# Substitutions in a minibinder against a Spongiactinospora transposase

The target is a transposase from Spongiactinospora, or possibly one domain of it.

Target sequence: MNSPFAREHYGKGREEGRLEGKASVLLSILTERGIPLSNADRERITTCTDPTLMDIWARRCLTISSTEELFAERPGA

Starting binder: EREREREREMKEILEEAVKILLKLYKKFAREYKNGGPKELRIFRNAIKEARKAFEDFEKNDIDEDEFIEIVAGILFEALLEIKEELKRKKKR

This is the structural model for those sequences.
Amino acid sequence: MNSPFAREHYGKGREEGRLEGKASVLLSILTERGIPLSNADRERITTCTDPTLMDIWARRCLTISSTEELFAERPGA
Amino acid sequence: EREREREREMKEILEEAVKILLKLYKKFAREYKNGGPKELRIFRNAIKEARKAFEDFEKNDIDEDEFIEIVAGILFEALLEIKEELKRKKKR
Repeated sequence: MNSPFAREHYGKGREEGRLEGKASVLLSILTERGIPLSNADRERITTCTDPTLMDIWARRCLTISSTEELFAERPGA
Repeated sequence: EREREREREMKEILEEAVKILLKLYKKFAREYKNGGPKELRIFRNAIKEARKAFEDFEKNDIDEDEFIEIVAGILFEALLEIKEELKRKKKR
């Protein structure tokens, strides 16, 4: 646990706090773009605990046209 | 040519990101009934950084995937900072 990487990335609580902020911003961006958001879509975004997945969604949010594209395991063809 | 089509696509992404940033900055400022020079500096610096990223893309210093990633990061970081700063002022 005392490795340099663990110390640089420790504080999962800090990452979770920032993750909640990212989820809020993501929802705001999708709303301003007019992307339809179901209640299930909102719940999936707000309950996400994976910062890598959130960052993937963040990169997609400017180019997708639907939440199906946002959540896709593979980027569009 | 194909490269010019990609430049147009990336410019459209930049313009959309700037529009979103402006709309959400205004929305957050209204929600907290506050907005000041610090939040405005964050907003303006984010626009400058996003435009610089587009210049780097035009020069082929970064590719389109890197450009999209950089712009998305700039947008998210700016909005997080603006929202957190507005929250701090409200709690005082």

Every structure and outcome here reflects a computer prediction, not a laboratory measurement.

## Helix 3 and the face it meets

Is the binder's E77Q variant predicted to bind more strongly than the starting design? No, it appears comparable. E77, on helix 3, forms a salt bridge with target R18, whereas neutral Q77 finds no steady partner. The backbone of binder A53 gains a hydrogen bond to target Y10. The bridge seems dispensable, and the starting design remains the template, the best design so far.

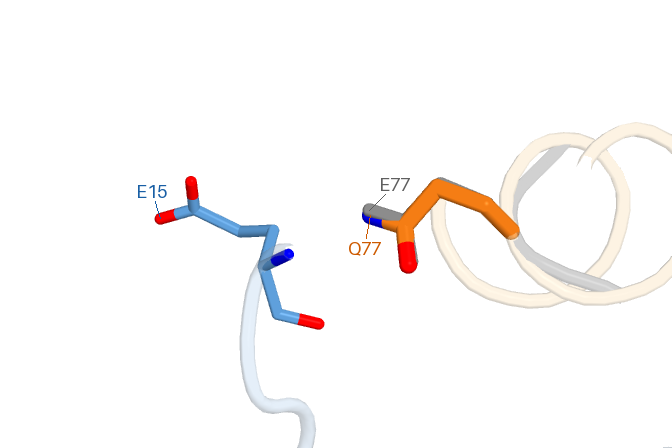
E77Q near target E15, with the old side chain gray, the new one orange and target residues blue. These views use one predicted model apiece and draw its polar contacts as dashes; the discussion ignores those that don't recur across predictions.

Is the predicted effect of F76S+L79F positive, negative or null? Strongly negative, and the variant is dropped. Binder F76 lies against target K22, V25, L26, I29, A58 and C61, and L79 meets V25 and I29. The variant has no reliable pose. Serine may leave this greasy patch uncovered, or phenylalanine may crowd it.

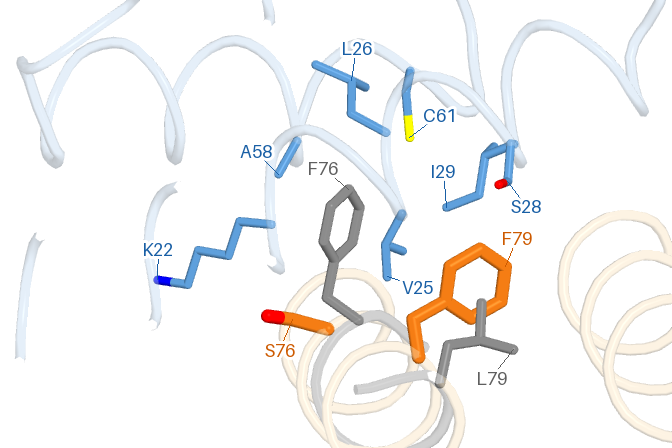
F76S+L79F with target V25, L26, I29, A58 and C61.

Does A17P+F76Y make the modelled binder stickier? No, about equally sticky, so the template stands. P17, in helix 1, keeps alanine's contact with target L62. Y76 still reaches target K22, V25, I29 and A58, but not L26 or C61. The pose shifts, bringing binder A72 against L62 and breaking binder E69's salt bridge with target R59.

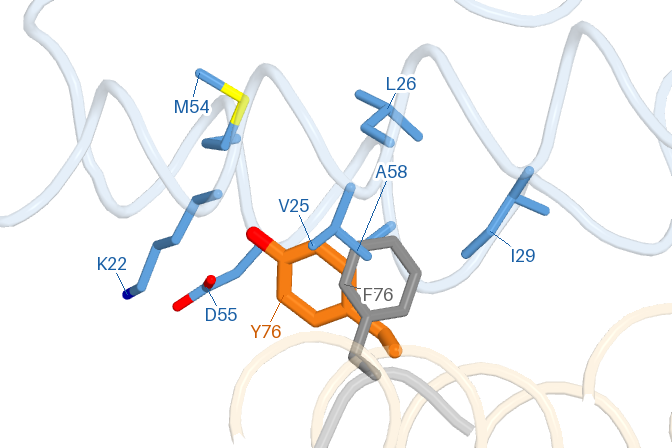
F76Y with target K22, V25, L26, I29 and A58.

## The binder's scaffold

If V18L were made, would predicted binding suffer? No, it would improve, and this variant becomes the template. Neither side chain at this helix 1 position steadily touches the target, so contacts do not explain the gain. Leucine favors helices more than valine does, which might help.

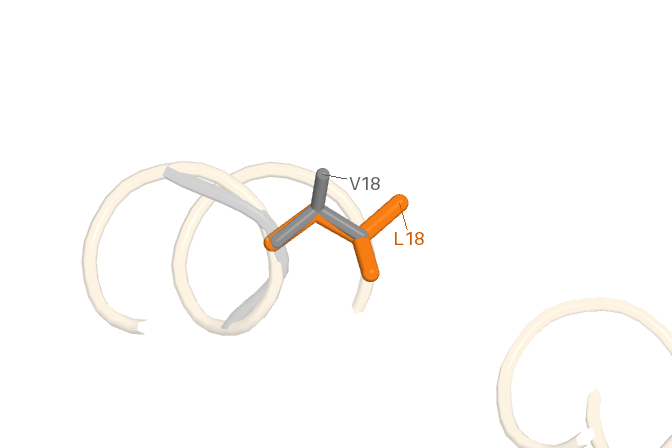
V18L, with no target residue close enough to draw.

Does D61Y make a better or a worse binder in the prediction? A worse one, so D61 stays. This binder loop position has no steady target contact with either residue, leaving the decline unexplained.

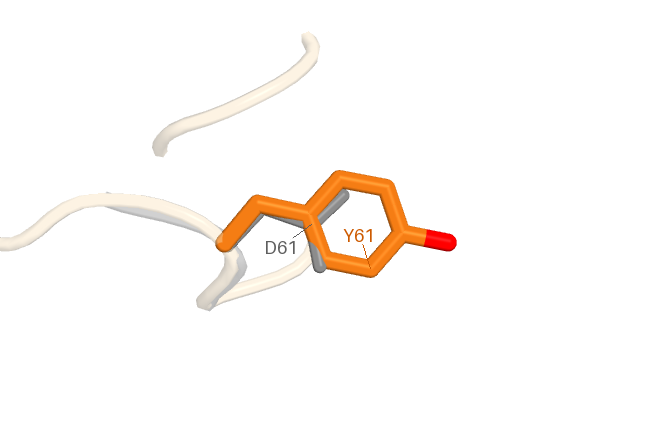
D61Y, with no target residue close enough to draw.

If we introduce E49Q+D65A, should we expect improvement? No, expect a decline, and the template is unchanged. Two acids disappear from helices 2 and 3, at positions without steady target contact before or after. Binder I20 gains target E32, and A72 gains R59 and L62, while F76 loses C61. The effect is presumably indirect.

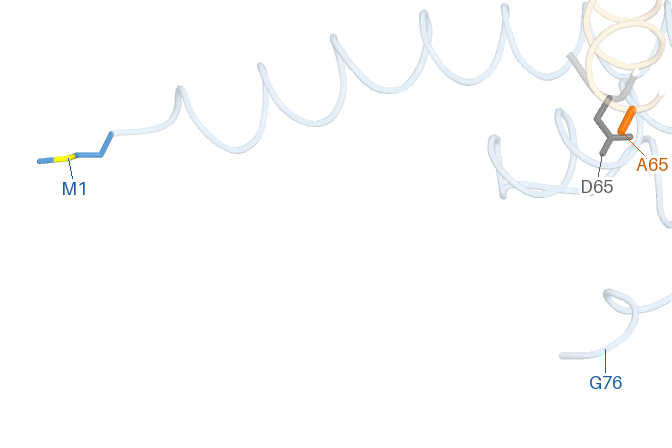
D65A with target M1 and G76.

## The middle of helix 3 and its neighbors

Is G73L+F76V predicted to bind more strongly? Yes, and both substitutions enter the template. G73 has no steady contact, but L73 rests against target R59. V76 only grazes the patch that F76 covered, while binder V71 and A72 meet target L62, and A72 also meets R59. Leucine may stiffen the helix and valine may let it settle closer, but neither is tested alone.

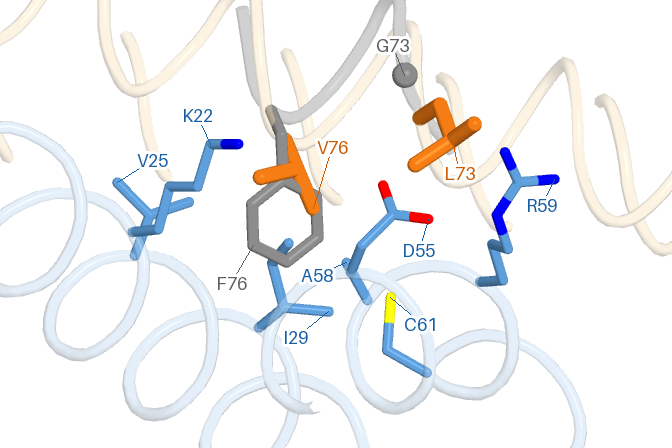
G73L+F76V with target V25, I29, D55, A58 and R59.

What is the computed effect of L79M on affinity? Negative, so leucine stays. L79 spans target V25 and I29, whereas M79 reaches only V25. New contacts from binder I70 to target M1 and from V76 to V25 do not compensate. Leucine's branched shape probably fits this spot better.

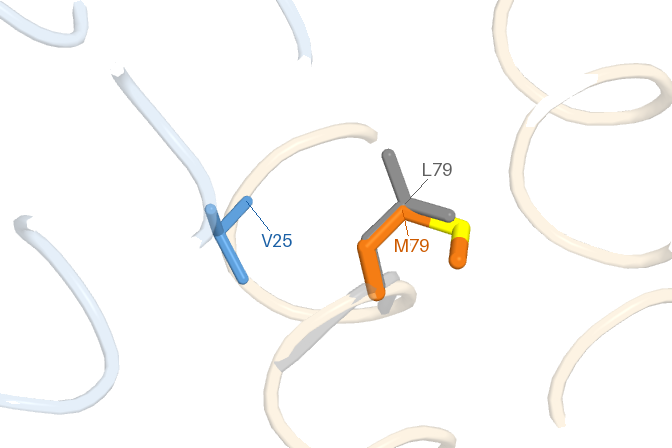
L79M with target V25.

Does A17L+E69W+K83Y make the binder stickier in the model? No, far less sticky, with no dependable pose, and it is discarded. In the template, A17 touches target L62, E69 forms a salt bridge with R59, and K83 hydrogen-bonds to S24. All three replacements are bulkier and two remove a charge, so crowding or lost polar pairing could be responsible.

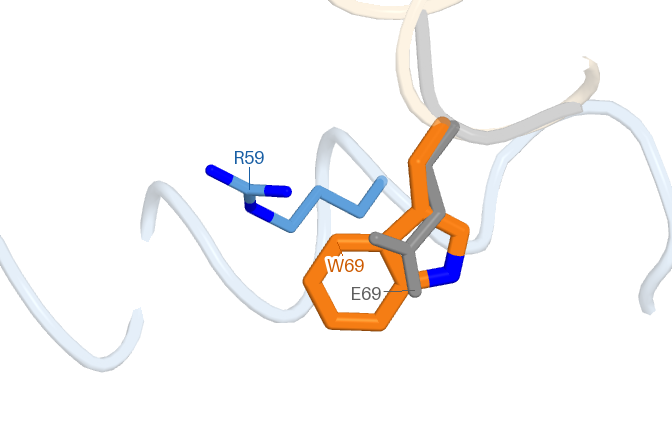
E69W with target R59.

Would predicted binding suffer with I20M+A72D+L75F? Yes, severely, so the template stands. Binder I20 contacts target I29, E32 and R33, A72 contacts R59 and L62, and L75 contacts I29. The variant cannot be placed with confidence. A charge beside L62 or reshaped packing around I29 could each be at fault.

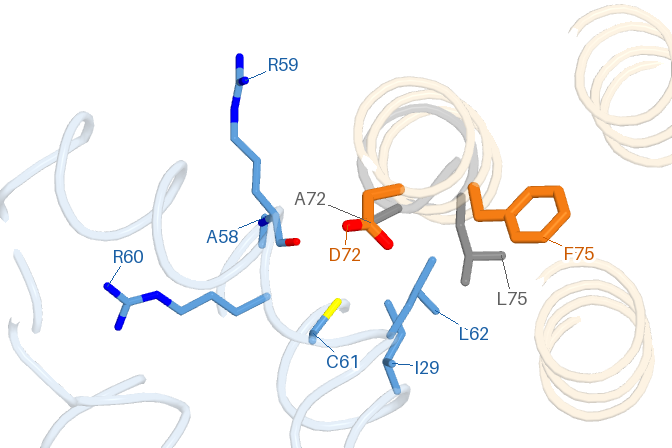
A72D+L75F with target I29, R59 and L62.

## Charged positions and nearby packing

Is E5R modelled as a better or a worse binder? Neither; it stays comparable and is not kept. This early helix 1 position has no steady target contact with either charge, although binder L80 loses touch with target K22.

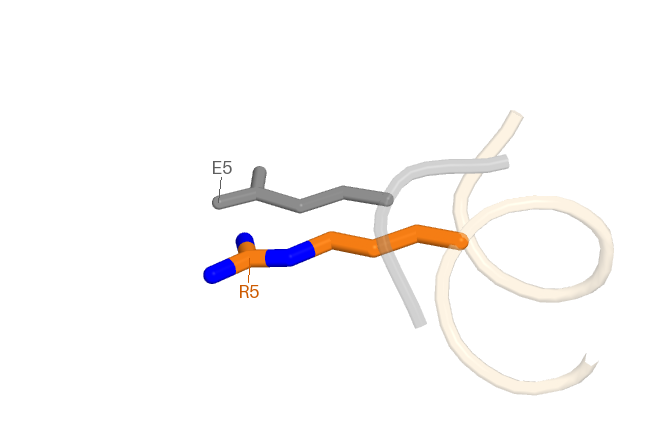
E5R, with no target residue close enough to draw.

Should we expect E69D+L75Q+E84Q to improve the binder? No, expect a decline, so none is carried forward. The shorter D69 still touches target R59 but loses the salt bridge. Q75 puts a polar amide where leucine met target I29, and Q84 only brushes target R18, with which E84 formed a salt bridge. Binder K23 also loses target E32, while V76 gains V25. Weaker charge pairing and poorer hydrophobic cover are both plausible causes.

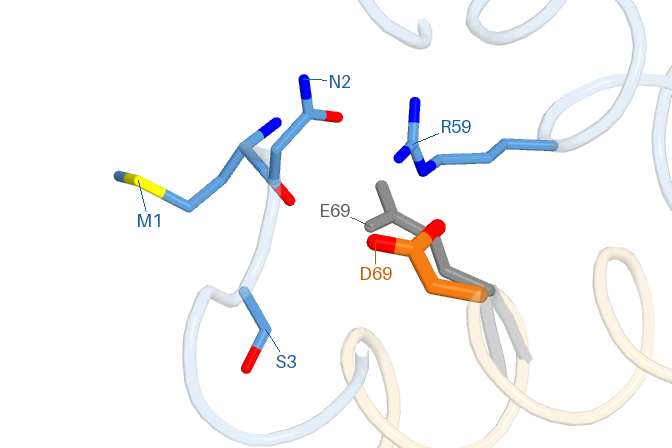
E69D with target R59, M1, N2 and S3.

## Around target L62 and the helix bearing I29

Is A72E predicted to bind more strongly? No, much more weakly, and it is set aside. A72 touches target R59 and L62. E72 extends this to R60 and C61 and hydrogen-bonds to the backbone of C61 and L62. Binder L75 gains L62, but A17 and V71 lose it. The long, charged side chain probably disrupts the hydrophobic packing around L62, despite its extra contacts.

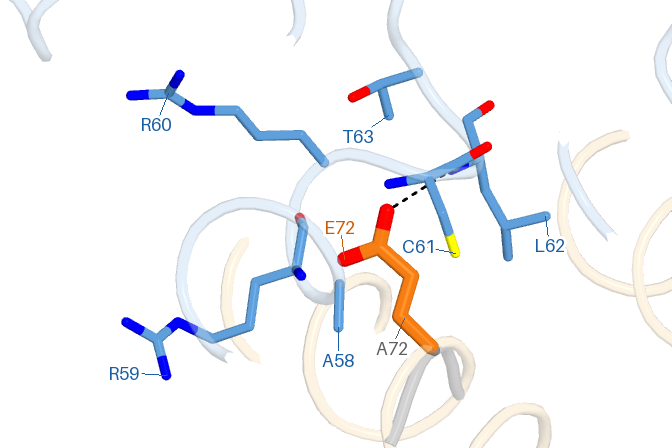
A72E with target R59, R60, C61 and L62.

Is the predicted effect of V71Y+L79F positive, negative or null? Strongly negative, with no trustworthy pose, so the template holds. Aromatic rings replace binder V71, against target L62, and L79, against V25 and I29. Both variants containing L79F fare very poorly, which suggests crowding there, although each has another substitution.

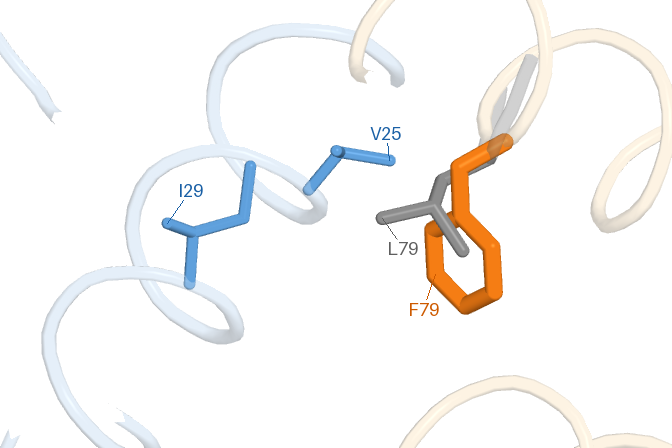
L79F with target V25 and I29.

Does K23R make the modelled binder stickier? No, about equally sticky, and lysine stays. K23, on helix 1, leans on target E32, while R23 keeps the positive charge but scarcely reaches it. Binder V76 gains target V25. Close contact with E32 from this position seems to matter little.

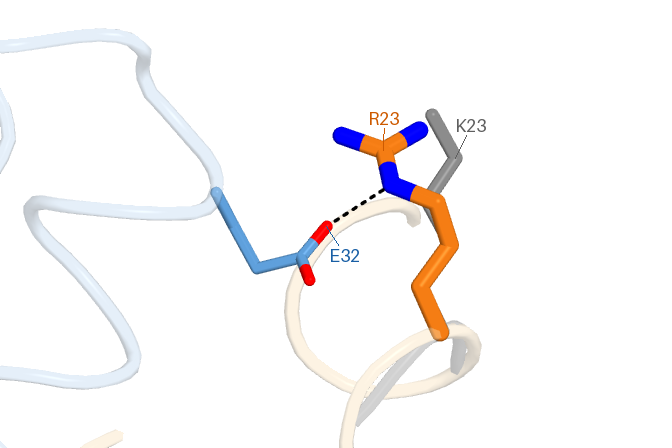
K23R with target E32.

If I20F were made, would predicted binding suffer? Yes, greatly, so isoleucine stays. I20 nestles among target I29, E32 and R33, but F20 retains only R33, and binder A17 loses target L62. The rigid ring probably fits poorly and pushes helix 1 out of place.

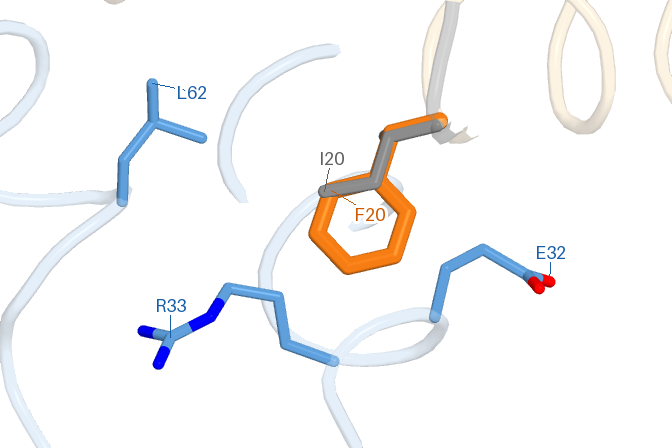
I20F with target E32, R33 and L62.

Does R2P+I68A+A72G give a better or a worse binder in the prediction? A better one, which becomes the template. Position 2 has no steady target contact either way. I68 lies against target T63, whereas A68 lightly touches R59, L62 and T63. G72 trades alanine's packing on R59 and L62 for glancing contact with A58, C61 and L62. Binder I13 now reaches L62, and V76 meets target K22 and V25. Smaller side chains may allow a closer approach, though no single substitution can be credited.

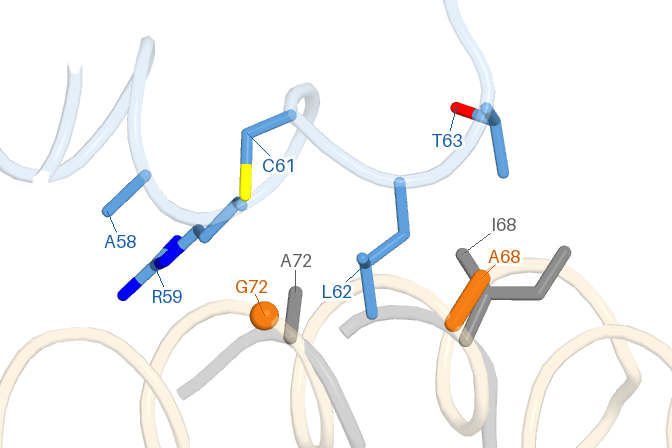
I68A+A72G with target A58, R59, C61, L62 and T63.

If we introduce L80Y, should we expect improvement? No, expect no meaningful change, so leucine is retained. Both side chains, late in helix 3, rest on target R18, G21 and K22. Having no side chain, G21 probably leaves room for either.

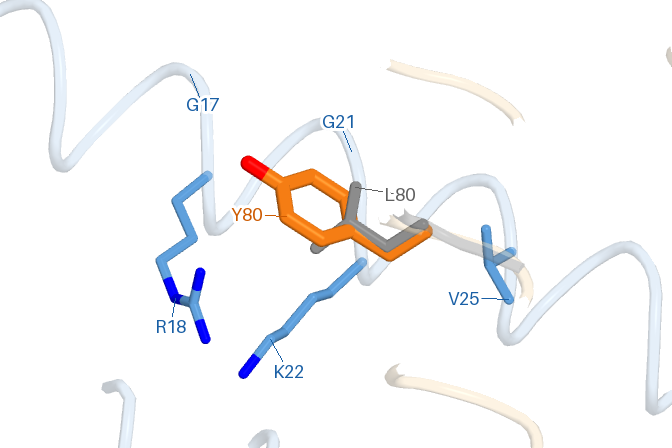
L80Y with target R18, G21 and K22.

## What the target wants

The best design carries R2P+V18L+I68A+A72G+G73L+F76V. It is predicted to bind far better than the start, with a confidently modelled interface.

Final binder: EPEREREREMKEILEEALKILLKLYKKFAREYKNGGPKELRIFRNAIKEARKAFEDFEKNDIDEDEFAEIVGLILVEALLEIKEELKRKKKR

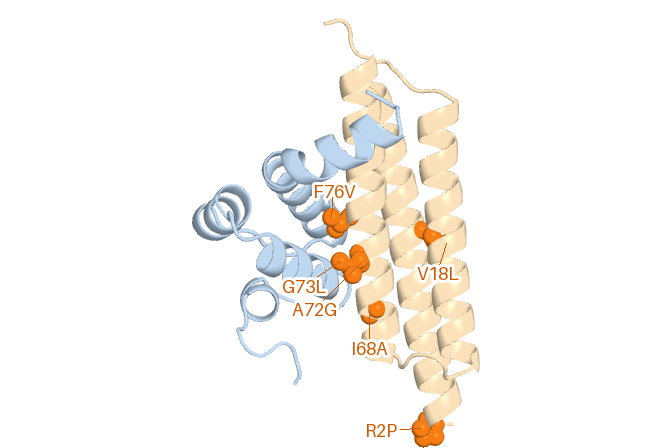
The final complex, with the target pale blue, the binder pale orange and side chains that differ from the start as orange spheres.

The predictions favor aliphatic side chains over target V25 and I29, supplied by binder I20, L24, L75, V76 and L79. Isoleucine beats phenylalanine at 20, and leucine beats methionine at 79. Position 76 accommodates an aromatic ring or, alongside L73, valine, and 80 accepts leucine or tyrosine.

Around target L62, they favor hydrophobic contact from binder I13, A17 and V71, with alanine or glycine at 72. Binder L73 and E69 lie against target R59. At the polar edge, binder K83 hydrogen-bonds to target S24, and E77 pairs with R18 and K22 while sitting near the like-charged D55. Glutamine at 77 appears comparable in the starting design.

The clearest things to avoid, by these predictions, are glutamate at 72 and phenylalanine at 20. Aspartate at 72 and phenylalanine at 79 are also suspect, though seen only in combinations. Positions without target contact deserve care too, since leucine is favored over valine at binder position 18, and aspartate over tyrosine at 61.